Biochemist: Our target is the nascent polypeptide-associated complex protein of Thermoplasma volcanium, or possibly one domain of it.

Target sequence: MIPGRMNSREMRRLMAQMGIKSTEMDDVKKVIFVGKEKDYVIENAQVTMIEAQGVKTFQVVGDFRETPKKQEGKKEETFPEDDIKLVMDQTGVAREKAIEALKAASGEPAQAILNLTQK

Starting minibinder, 65 residues: PIIVVTEQPRGGRLELRFYASRDVTERIIRLNARVIRLMHPDYPVRSEELRREDGRLVLDLVLER

Co-folded model of the target and the binder:
């Protein structure tokens, strides 16, 4: 095929003939890659999922920028109620203490329980 | 296996980077680069550079018309 201009309908047909599925993710407007030393943010994102030969490729187009590592002052996160109750039931601590223990244990109730039961 | 492609348009130039998970082979990442090139048929390939970072394949693709 001679390289040239193809409209989007012709492109979809060619991709389908090659066994390639393309799905636009219209409900995604922002993509954030969380890195070790910085975050990569794409605003006004257009995301297309392309699936071929068992591989999912996400094409992201938008206003790309690098953001220095966010501040550590993360807001309180809620954990599943079942996990909070498990920690409370096993340790006898108040709900707020169970939430703090879960936060310190990265959301894992077994580790939170262990941490709370050691002196 | 997952590949993430970022695209940065700069006038008549498209700078693309493919980030692959560890179970993606060179054949697969290059296949996906070919698929993306089909989506930009009026952009000739200016460069295509494959490298490995942290045991993962990364492909830098620059298209320019």

What is the site like?

Structural biologist: It combines target strands, including Val55 through Val61, with nearby loops and helical methionines. All structures and effects on binding here are computed, not measured, and may be mistaken.

Biochemist: The starting binder has no reliable placement, so its contacts are unknown. The first round puts glutamine in place of Ile3, on its first strand, and asparagine in place of His40, in a loop. Is this variant worse at binding?

Structural biologist: Yes, it is predicted to be worse. Its placement is uncertain too, so contacts cannot explain why.

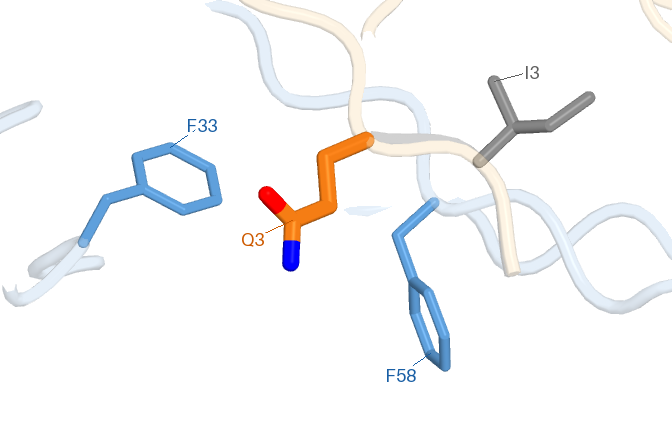
Glutamine in place of binder Ile3, with target Phe33 and Phe58 and the old binder overlaid on the new pose; old side chains are gray, new ones orange and target residues blue. These views use one predicted model apiece and draw its polar contacts as dashes; the discussion ignores those that don't recur across predictions.

Biochemist: With glutamine in place of Ile2 and tyrosine in place of Ile3, both on that strand, does the binder hold on as well as before?

Structural biologist: No, it is expected to hold less well, again without a trustworthy pose. Isoleucine favors strands, so losing two might unsettle this one.

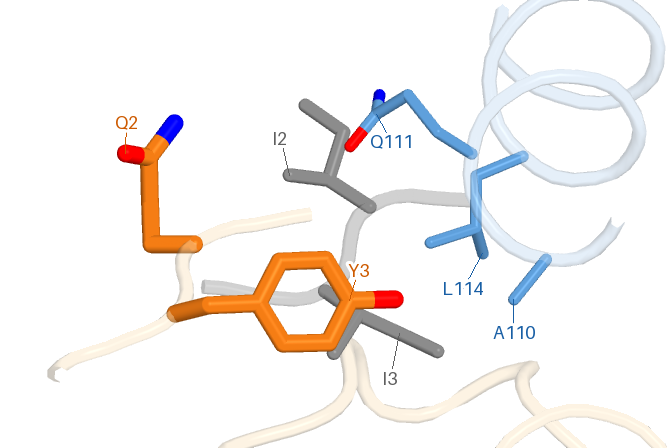
Glutamine and tyrosine in place of binder Ile2 and Ile3, overlaid, with target Ala110, Gln111 and Leu114.

Biochemist: Take valine in place of strand residue Gln8, asparagine in place of Leu31 on the first helix, and leucine in place of His40. Which way do they push binding?

Structural biologist: Nowhere; predicted binding stays about level, with no dependable contacts to interpret.

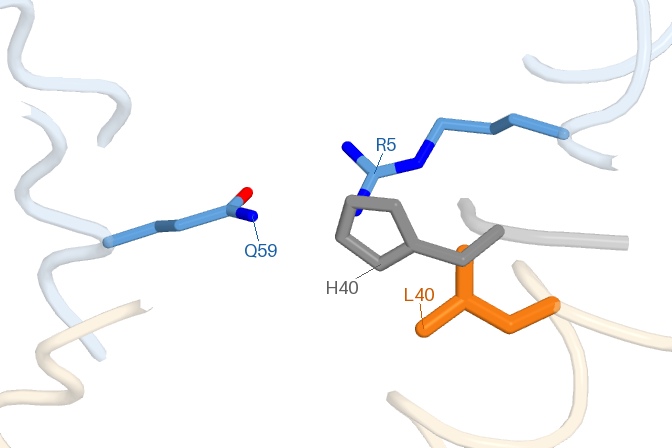
Leucine in place of binder His40, with target Arg5 and Gln59.

Biochemist: Tell me whether histidine in place of each of Ile3, Leu31 and loop residue Pro41 affects binding.

Structural biologist: It seems to: modelled binding weakens. No clear pose emerges, though every setback so far has removed binder Ile3.

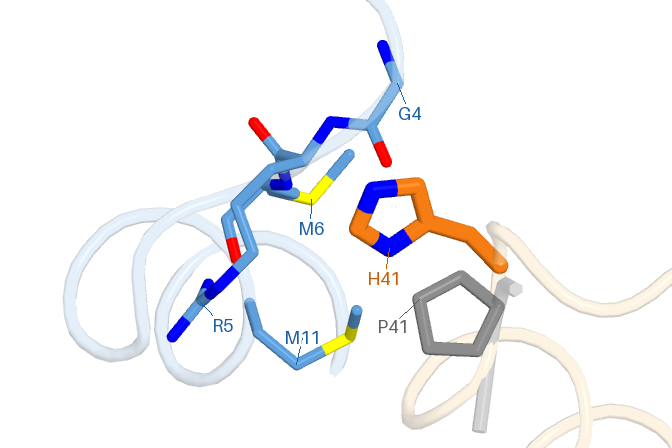
Histidine in place of binder Pro41, with target Gly4, Arg5, Met6 and Met11.

Biochemist: Is the binder worse with tryptophan in place of strand residue Val5, phenylalanine in place of Gln8 and tyrosine in place of His40?

Structural biologist: No, it is predicted to be about equivalent. These large aromatic side chains leave its placement unresolved.

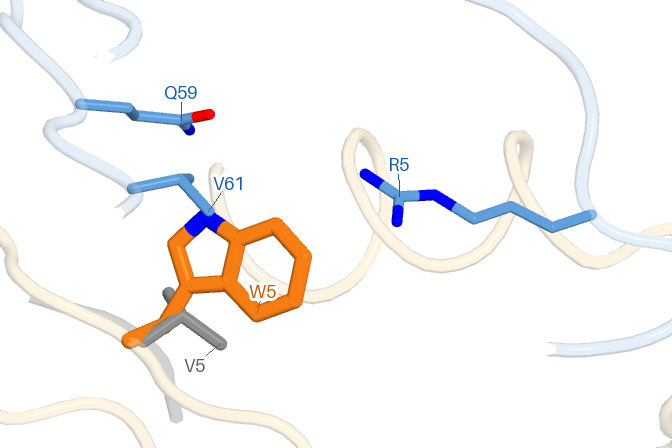
Tryptophan in place of binder Val5, overlaid, with target Arg5, Gln59 and Val61.

Biochemist: With glutamine in place of Pro1, at the binder's tip, and asparagine in place of Gln8, does it hold on as well?

Structural biologist: Yes, about as well in the prediction, still without a settled pose. The starting sequence remains the best design so far.

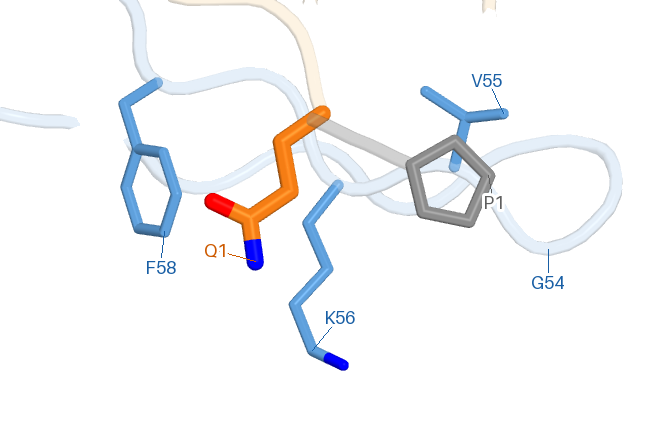
Glutamine in place of binder Pro1, with target Val55, Lys56 and Phe58.

Biochemist: Now come isoleucine in place of Thr6 and arginine in place of Glu7 on the strand, and isoleucine in place of Val35 on the helix. In which direction does binding move?

Structural biologist: Upward, by prediction, and all three are carried forward. A credible pose appears. Binder Ile6 rests against target Phe64, and binder Ile35 against target Ile20. Binder Arg7 lies along target Gln59 and Val61, hydrogen-bonds to that glutamine, and pairs its backbone with target Val60. Added nonpolar surface may help the two proteins' strands join, but no substitution can be credited alone.

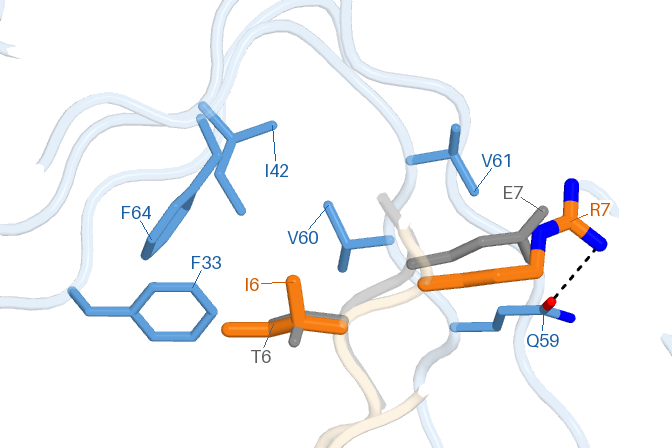
Isoleucine and arginine in place of binder Thr6 and Glu7, with target Gln59, Val60, Val61 and Phe64.

Biochemist: In that design, binder Pro1 and helical Ile28 touch target Val55, while Leu50, on the binder's third strand, has no lasting contact. Is it worse with glycine in place of Pro1, aspartate in place of Ile28 and phenylalanine in place of Leu50?

Structural biologist: No, computed binding is comparable, and ties are not kept. Gly1 only grazes target Lys56, Asp28 grazes target Val55, and Phe50 finds no steady partner. The binder shifts, its Ile2 taking over from Ile3 against target Lys56 and Thr57, which may offset the lost packing.

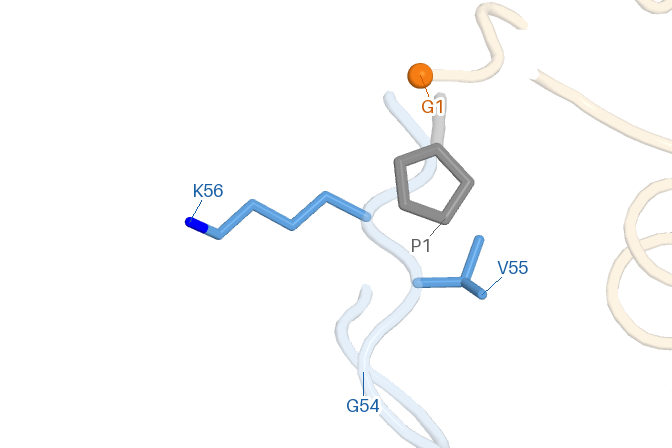
Glycine in place of binder Pro1, with target Gly54, Val55 and Lys56.

Biochemist: Binder Leu31 leans on target Gln53. With phenylalanine in place of Leu31 and glutamine in place of Pro1, is the hold as good?

Structural biologist: Yes, it is expected to be much the same. Phe31 keeps that contact, Gln1 merely brushes the target, and binder Ile2 again slips into Ile3's role. The proline seems dispensable.

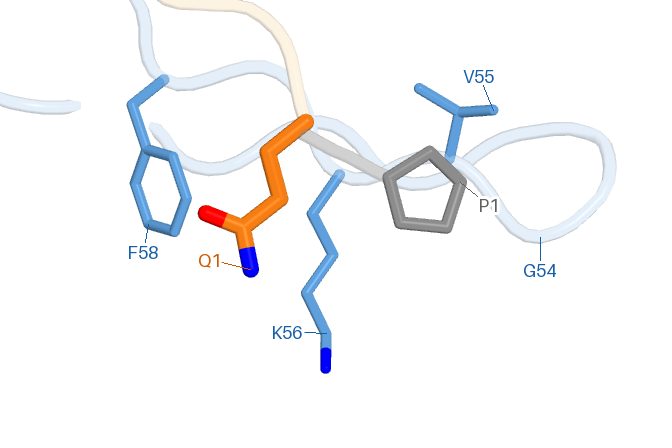
Glutamine in place of binder Pro1, with target Gly54, Val55, Lys56 and Phe58.

Biochemist: Tell me whether binding changes with leucine in place of Pro1 and threonine in place of Ile6, which meets target Phe64.

Structural biologist: It probably weakens, according to the prediction, and the pose becomes uncertain. Since other replacements of Pro1 are tolerated, I suspect threonine's hydroxyl suits that nonpolar contact poorly, though the leucine could contribute.

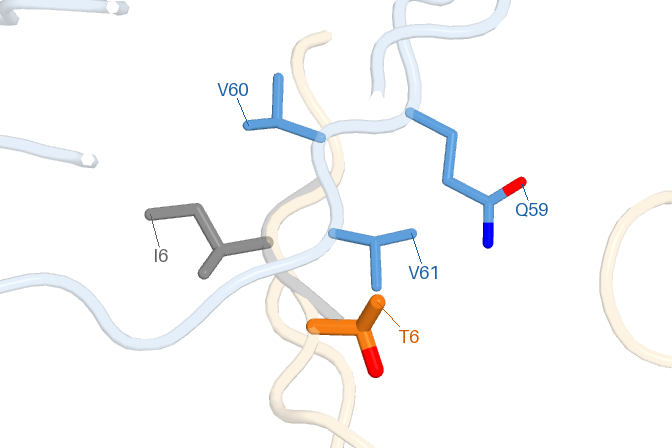
Threonine in place of binder Ile6, overlaid, with target Gln59, Val60 and Val61.

Biochemist: Binder Val5 makes backbone hydrogen bonds with target Phe58 and Val60 and touches Gln59 between them. Is a variant with isoleucine in place of Val5 and methionine in place of Ile28 worse?

Structural biologist: No, it is modelled as equivalent. Met28 retains target Val55, while the pose shifts and Ile5 meets target Phe33, Ile42 and Phe64. One nonpolar arrangement may simply replace another.

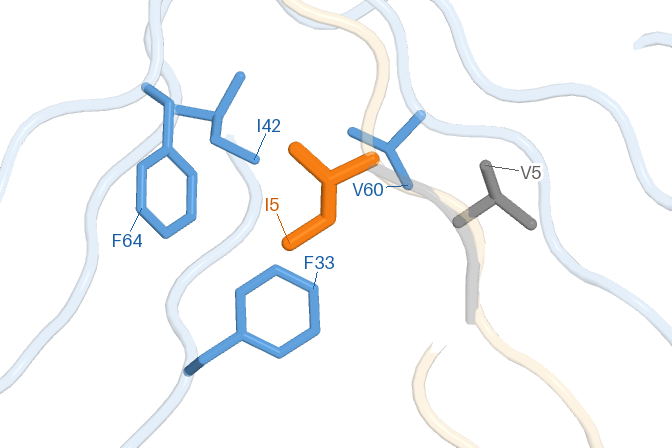
Isoleucine in place of binder Val5, overlaid, with target Phe33, Ile42 and Phe64.

Biochemist: Consider methionine in place of Arg7, which bonds to target Gln59, and tyrosine in place of Leu31, beside target Gln53. Does the binder still hold on as well?

Structural biologist: Yes, and far better in the prediction, making this the best design so far. Met7 loses the glutamine contact but keeps the backbone bond to target Val60 and the packing against target Val61. Tyr31 still meets target Gln53. An uncharged chain may suit the valine better, but the contacts hardly explain so large a gain or say which substitution supplies it.

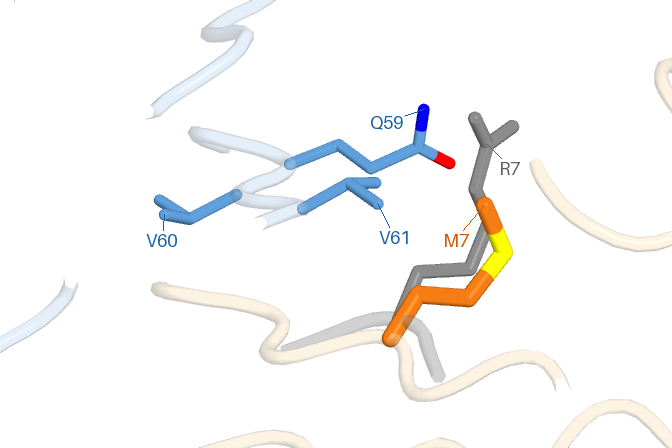
Methionine in place of binder Arg7, with target Gln59, Val60 and Val61.

Biochemist: Binder Pro1 now also pairs with target Lys56, and helical Asn32 hydrogen-bonds to target Thr57. Where do glutamine in place of Pro1, phenylalanine in place of Tyr31 and alanine in place of Asn32 push binding?

Structural biologist: Nowhere; computed binding stays put. Gln1 keeps the backbone bond, Phe31 covers target Ala52 and Gln53, and Ala32 scarcely reaches target Thr57. The tyrosine hydroxyl and asparagine bond look nonessential, although new contacts, including binder Met7 with target Gln59, may compensate.

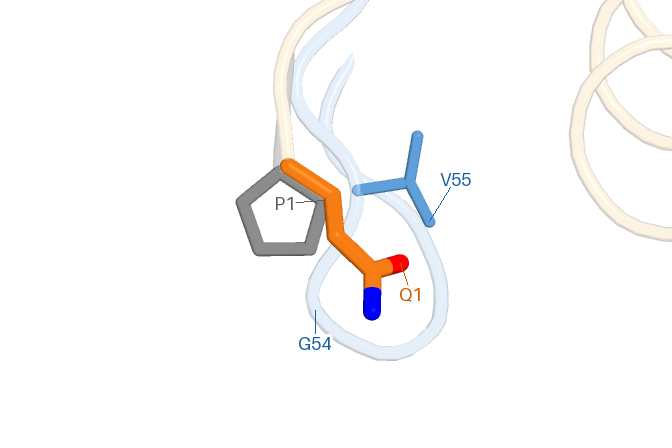
Glutamine in place of binder Pro1, with target Gly54 and Val55.

Biochemist: Binder Val5 pairs with the target strand, Ile6 now sits against target Phe33 and Ile42, and Gln8 skims target Phe64. Tell me whether leucine in place of Val5, valine in place of Ile6 and threonine in place of Gln8 affect binding.

Structural biologist: They don't appear to in the model. Leu5 keeps the backbone bonds and adds target Gln59, Val6 keeps both partners, and Thr8 has no stable contact. Conservative nonpolar exchanges seem acceptable here.

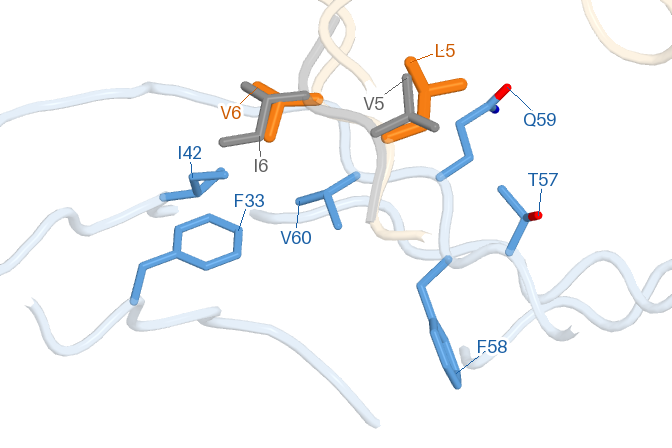
Leucine and valine in place of binder Val5 and Ile6, with target Phe33, Ile42 and Thr57 through Val60.

Biochemist: Binder Ile3 nestles against target Val55 and Thr57 and makes backbone bonds to target Lys56 and Phe58. Is binding worse with arginine in place of Ile3 and isoleucine in place of Val5?

Structural biologist: Yes, it is predicted to be far worse, with no reliable pose. Ile5 was tolerated earlier, so suspicion falls on arginine, whose long, charged chain may disrupt both packing and strand pairing.

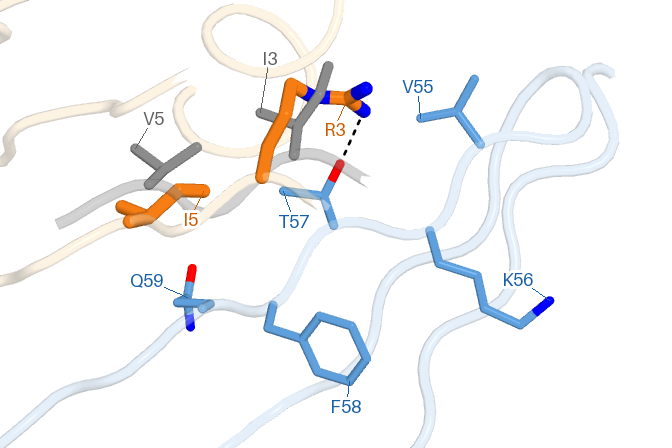
Arginine and isoleucine in place of binder Ile3 and Val5, with target Val55 through Gln59.

Biochemist: With valine in place of Ile6, and histidine in place of Asn32, the partner of target Thr57, does the binder hold on as well?

Structural biologist: Yes, just about as well, by prediction. His32 keeps the threonine bond, adds one to target Ala52's backbone, and presses against both residues and target Val55. Val6 retains target Ile42 but loses Phe33, so gains and losses may cancel.

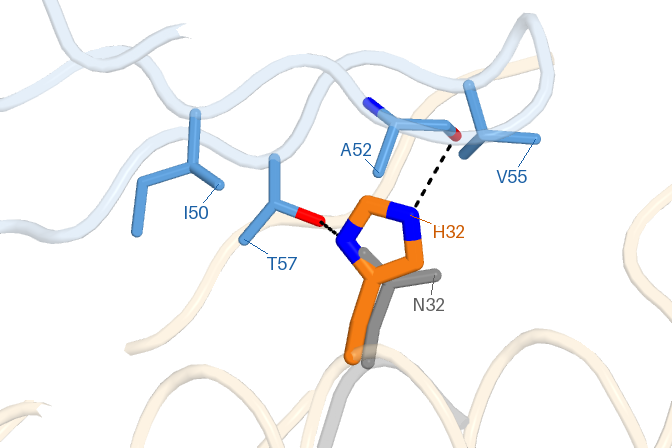
Histidine in place of binder Asn32, with target Ile50, Ala52, Val55 and Thr57.

Biochemist: Binder Pro1 and Met7 touch target Val55 and Val61 respectively. In which direction do lysine in place of Pro1 and histidine in place of Met7 push binding?

Structural biologist: Steeply downward in the prediction, leaving no dependable placement. Lysine might repel target Lys56, or histidine's ring might fit poorly where flexible arginine and methionine both lie. These possibilities cannot be separated.

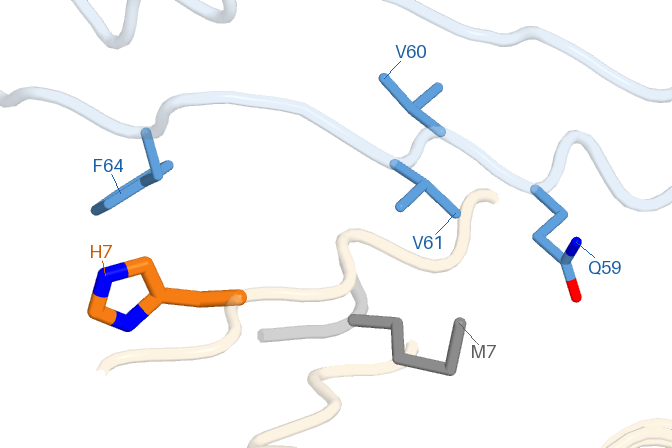
Histidine in place of binder Met7, with target Gln59, Val60, Val61 and Phe64.

Biochemist: Binder Ile2 contacts target Phe58, Ile3 lies along the target strand, and His40 just reaches target Gln59. Tell me whether leucine in place of Ile2, glutamine in place of Ile3 and leucine in place of His40 matter.

Structural biologist: They seem to: computed binding weakens greatly, and the pose is unresolved. Losing Ile3's branched, nonpolar side chain is again the likeliest cause, though it is not isolated.

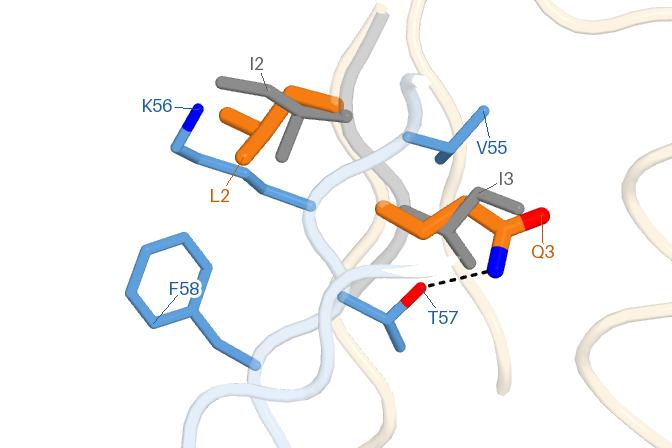
Leucine and glutamine in place of binder Ile2 and Ile3, with target Val55 through Phe58.

Biochemist: Take histidine in place of Asn32, by target Thr57, and asparagine in place of His40, by target Gln59. Is that worse than the best design so far?

Structural biologist: No, it is predicted to be slightly better, and both are kept. His32 again bonds to target Ala52 and Thr57 and touches target Val55, while Asn40 has no persistent contact. Binder Arg27 and Ile28 pick up target Gln53, and binder Pro1 loses its backbone bond. Histidine's extra contacts may pay off when Ile6 is retained, or Asn40 may contribute.

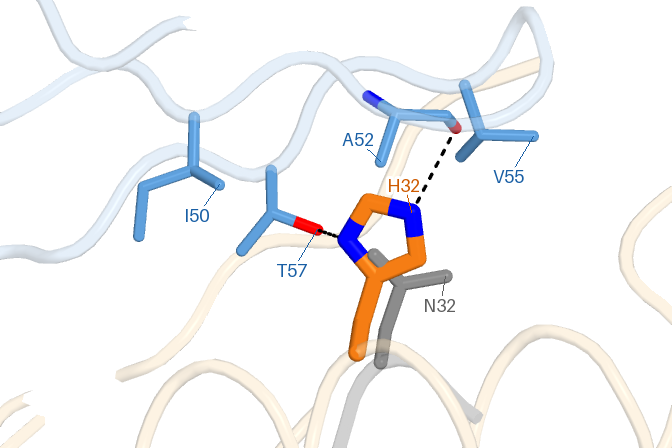
Histidine in place of binder Asn32, with target Ile50, Ala52, Val55 and Thr57.

Biochemist: Which design is best overall?

Structural biologist: That one, whose changes from the start are Ile6, Met7, Tyr31, His32, Ile35 and Asn40. It is predicted to bind far better than the starting design, with moderate confidence in its interface.

Final sequence: PIIVVIMQPRGGRLELRFYASRDVTERIIRYHARIIRLMNPDYPVRSEELRREDGRLVLDLVLER

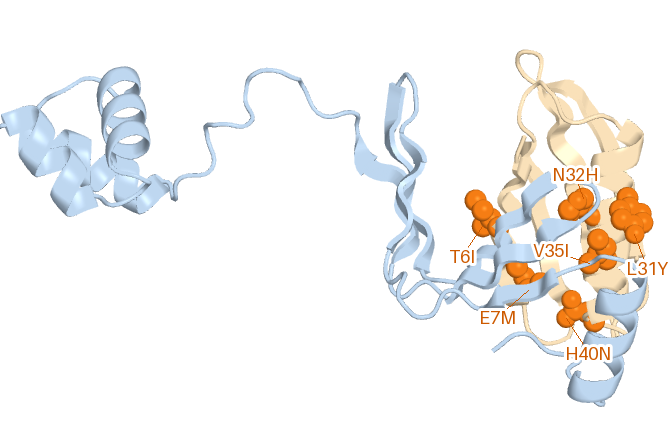
The final complex, with the target pale blue, the binder pale orange and side chains that differ from the start as orange spheres.

Biochemist: So what does this target want from a binder?

Structural biologist: The predictions favor a strand whose positions 3, 5 and 7 pair with the backbone of target Lys56, Phe58 and Val60. They favor nonpolar side chains along it: isoleucine at 3, an aliphatic residue at 5, isoleucine or valine at 6 toward target Phe33, Ile42 and Phe64, and methionine at 7 against target Val61.

On the binder's helix, they favor an aromatic residue at 31 beside target Gln53, and perhaps histidine at 32 to combine packing with hydrogen bonds. Binder Ile35, Leu38 and Met39 cover the nonpolar patch of target Met15, Met18, Ile20 and Ile50.

Because substitutions came in groups, these preferences are inferences. Binder position 8 looks permissive, while threonine at 6 is suspect, and lysine at 1 with histidine at 7 fares badly. Above all, the predictions argue against polar, charged or aromatic replacements for Ile3, since every variant carrying one comes out worse.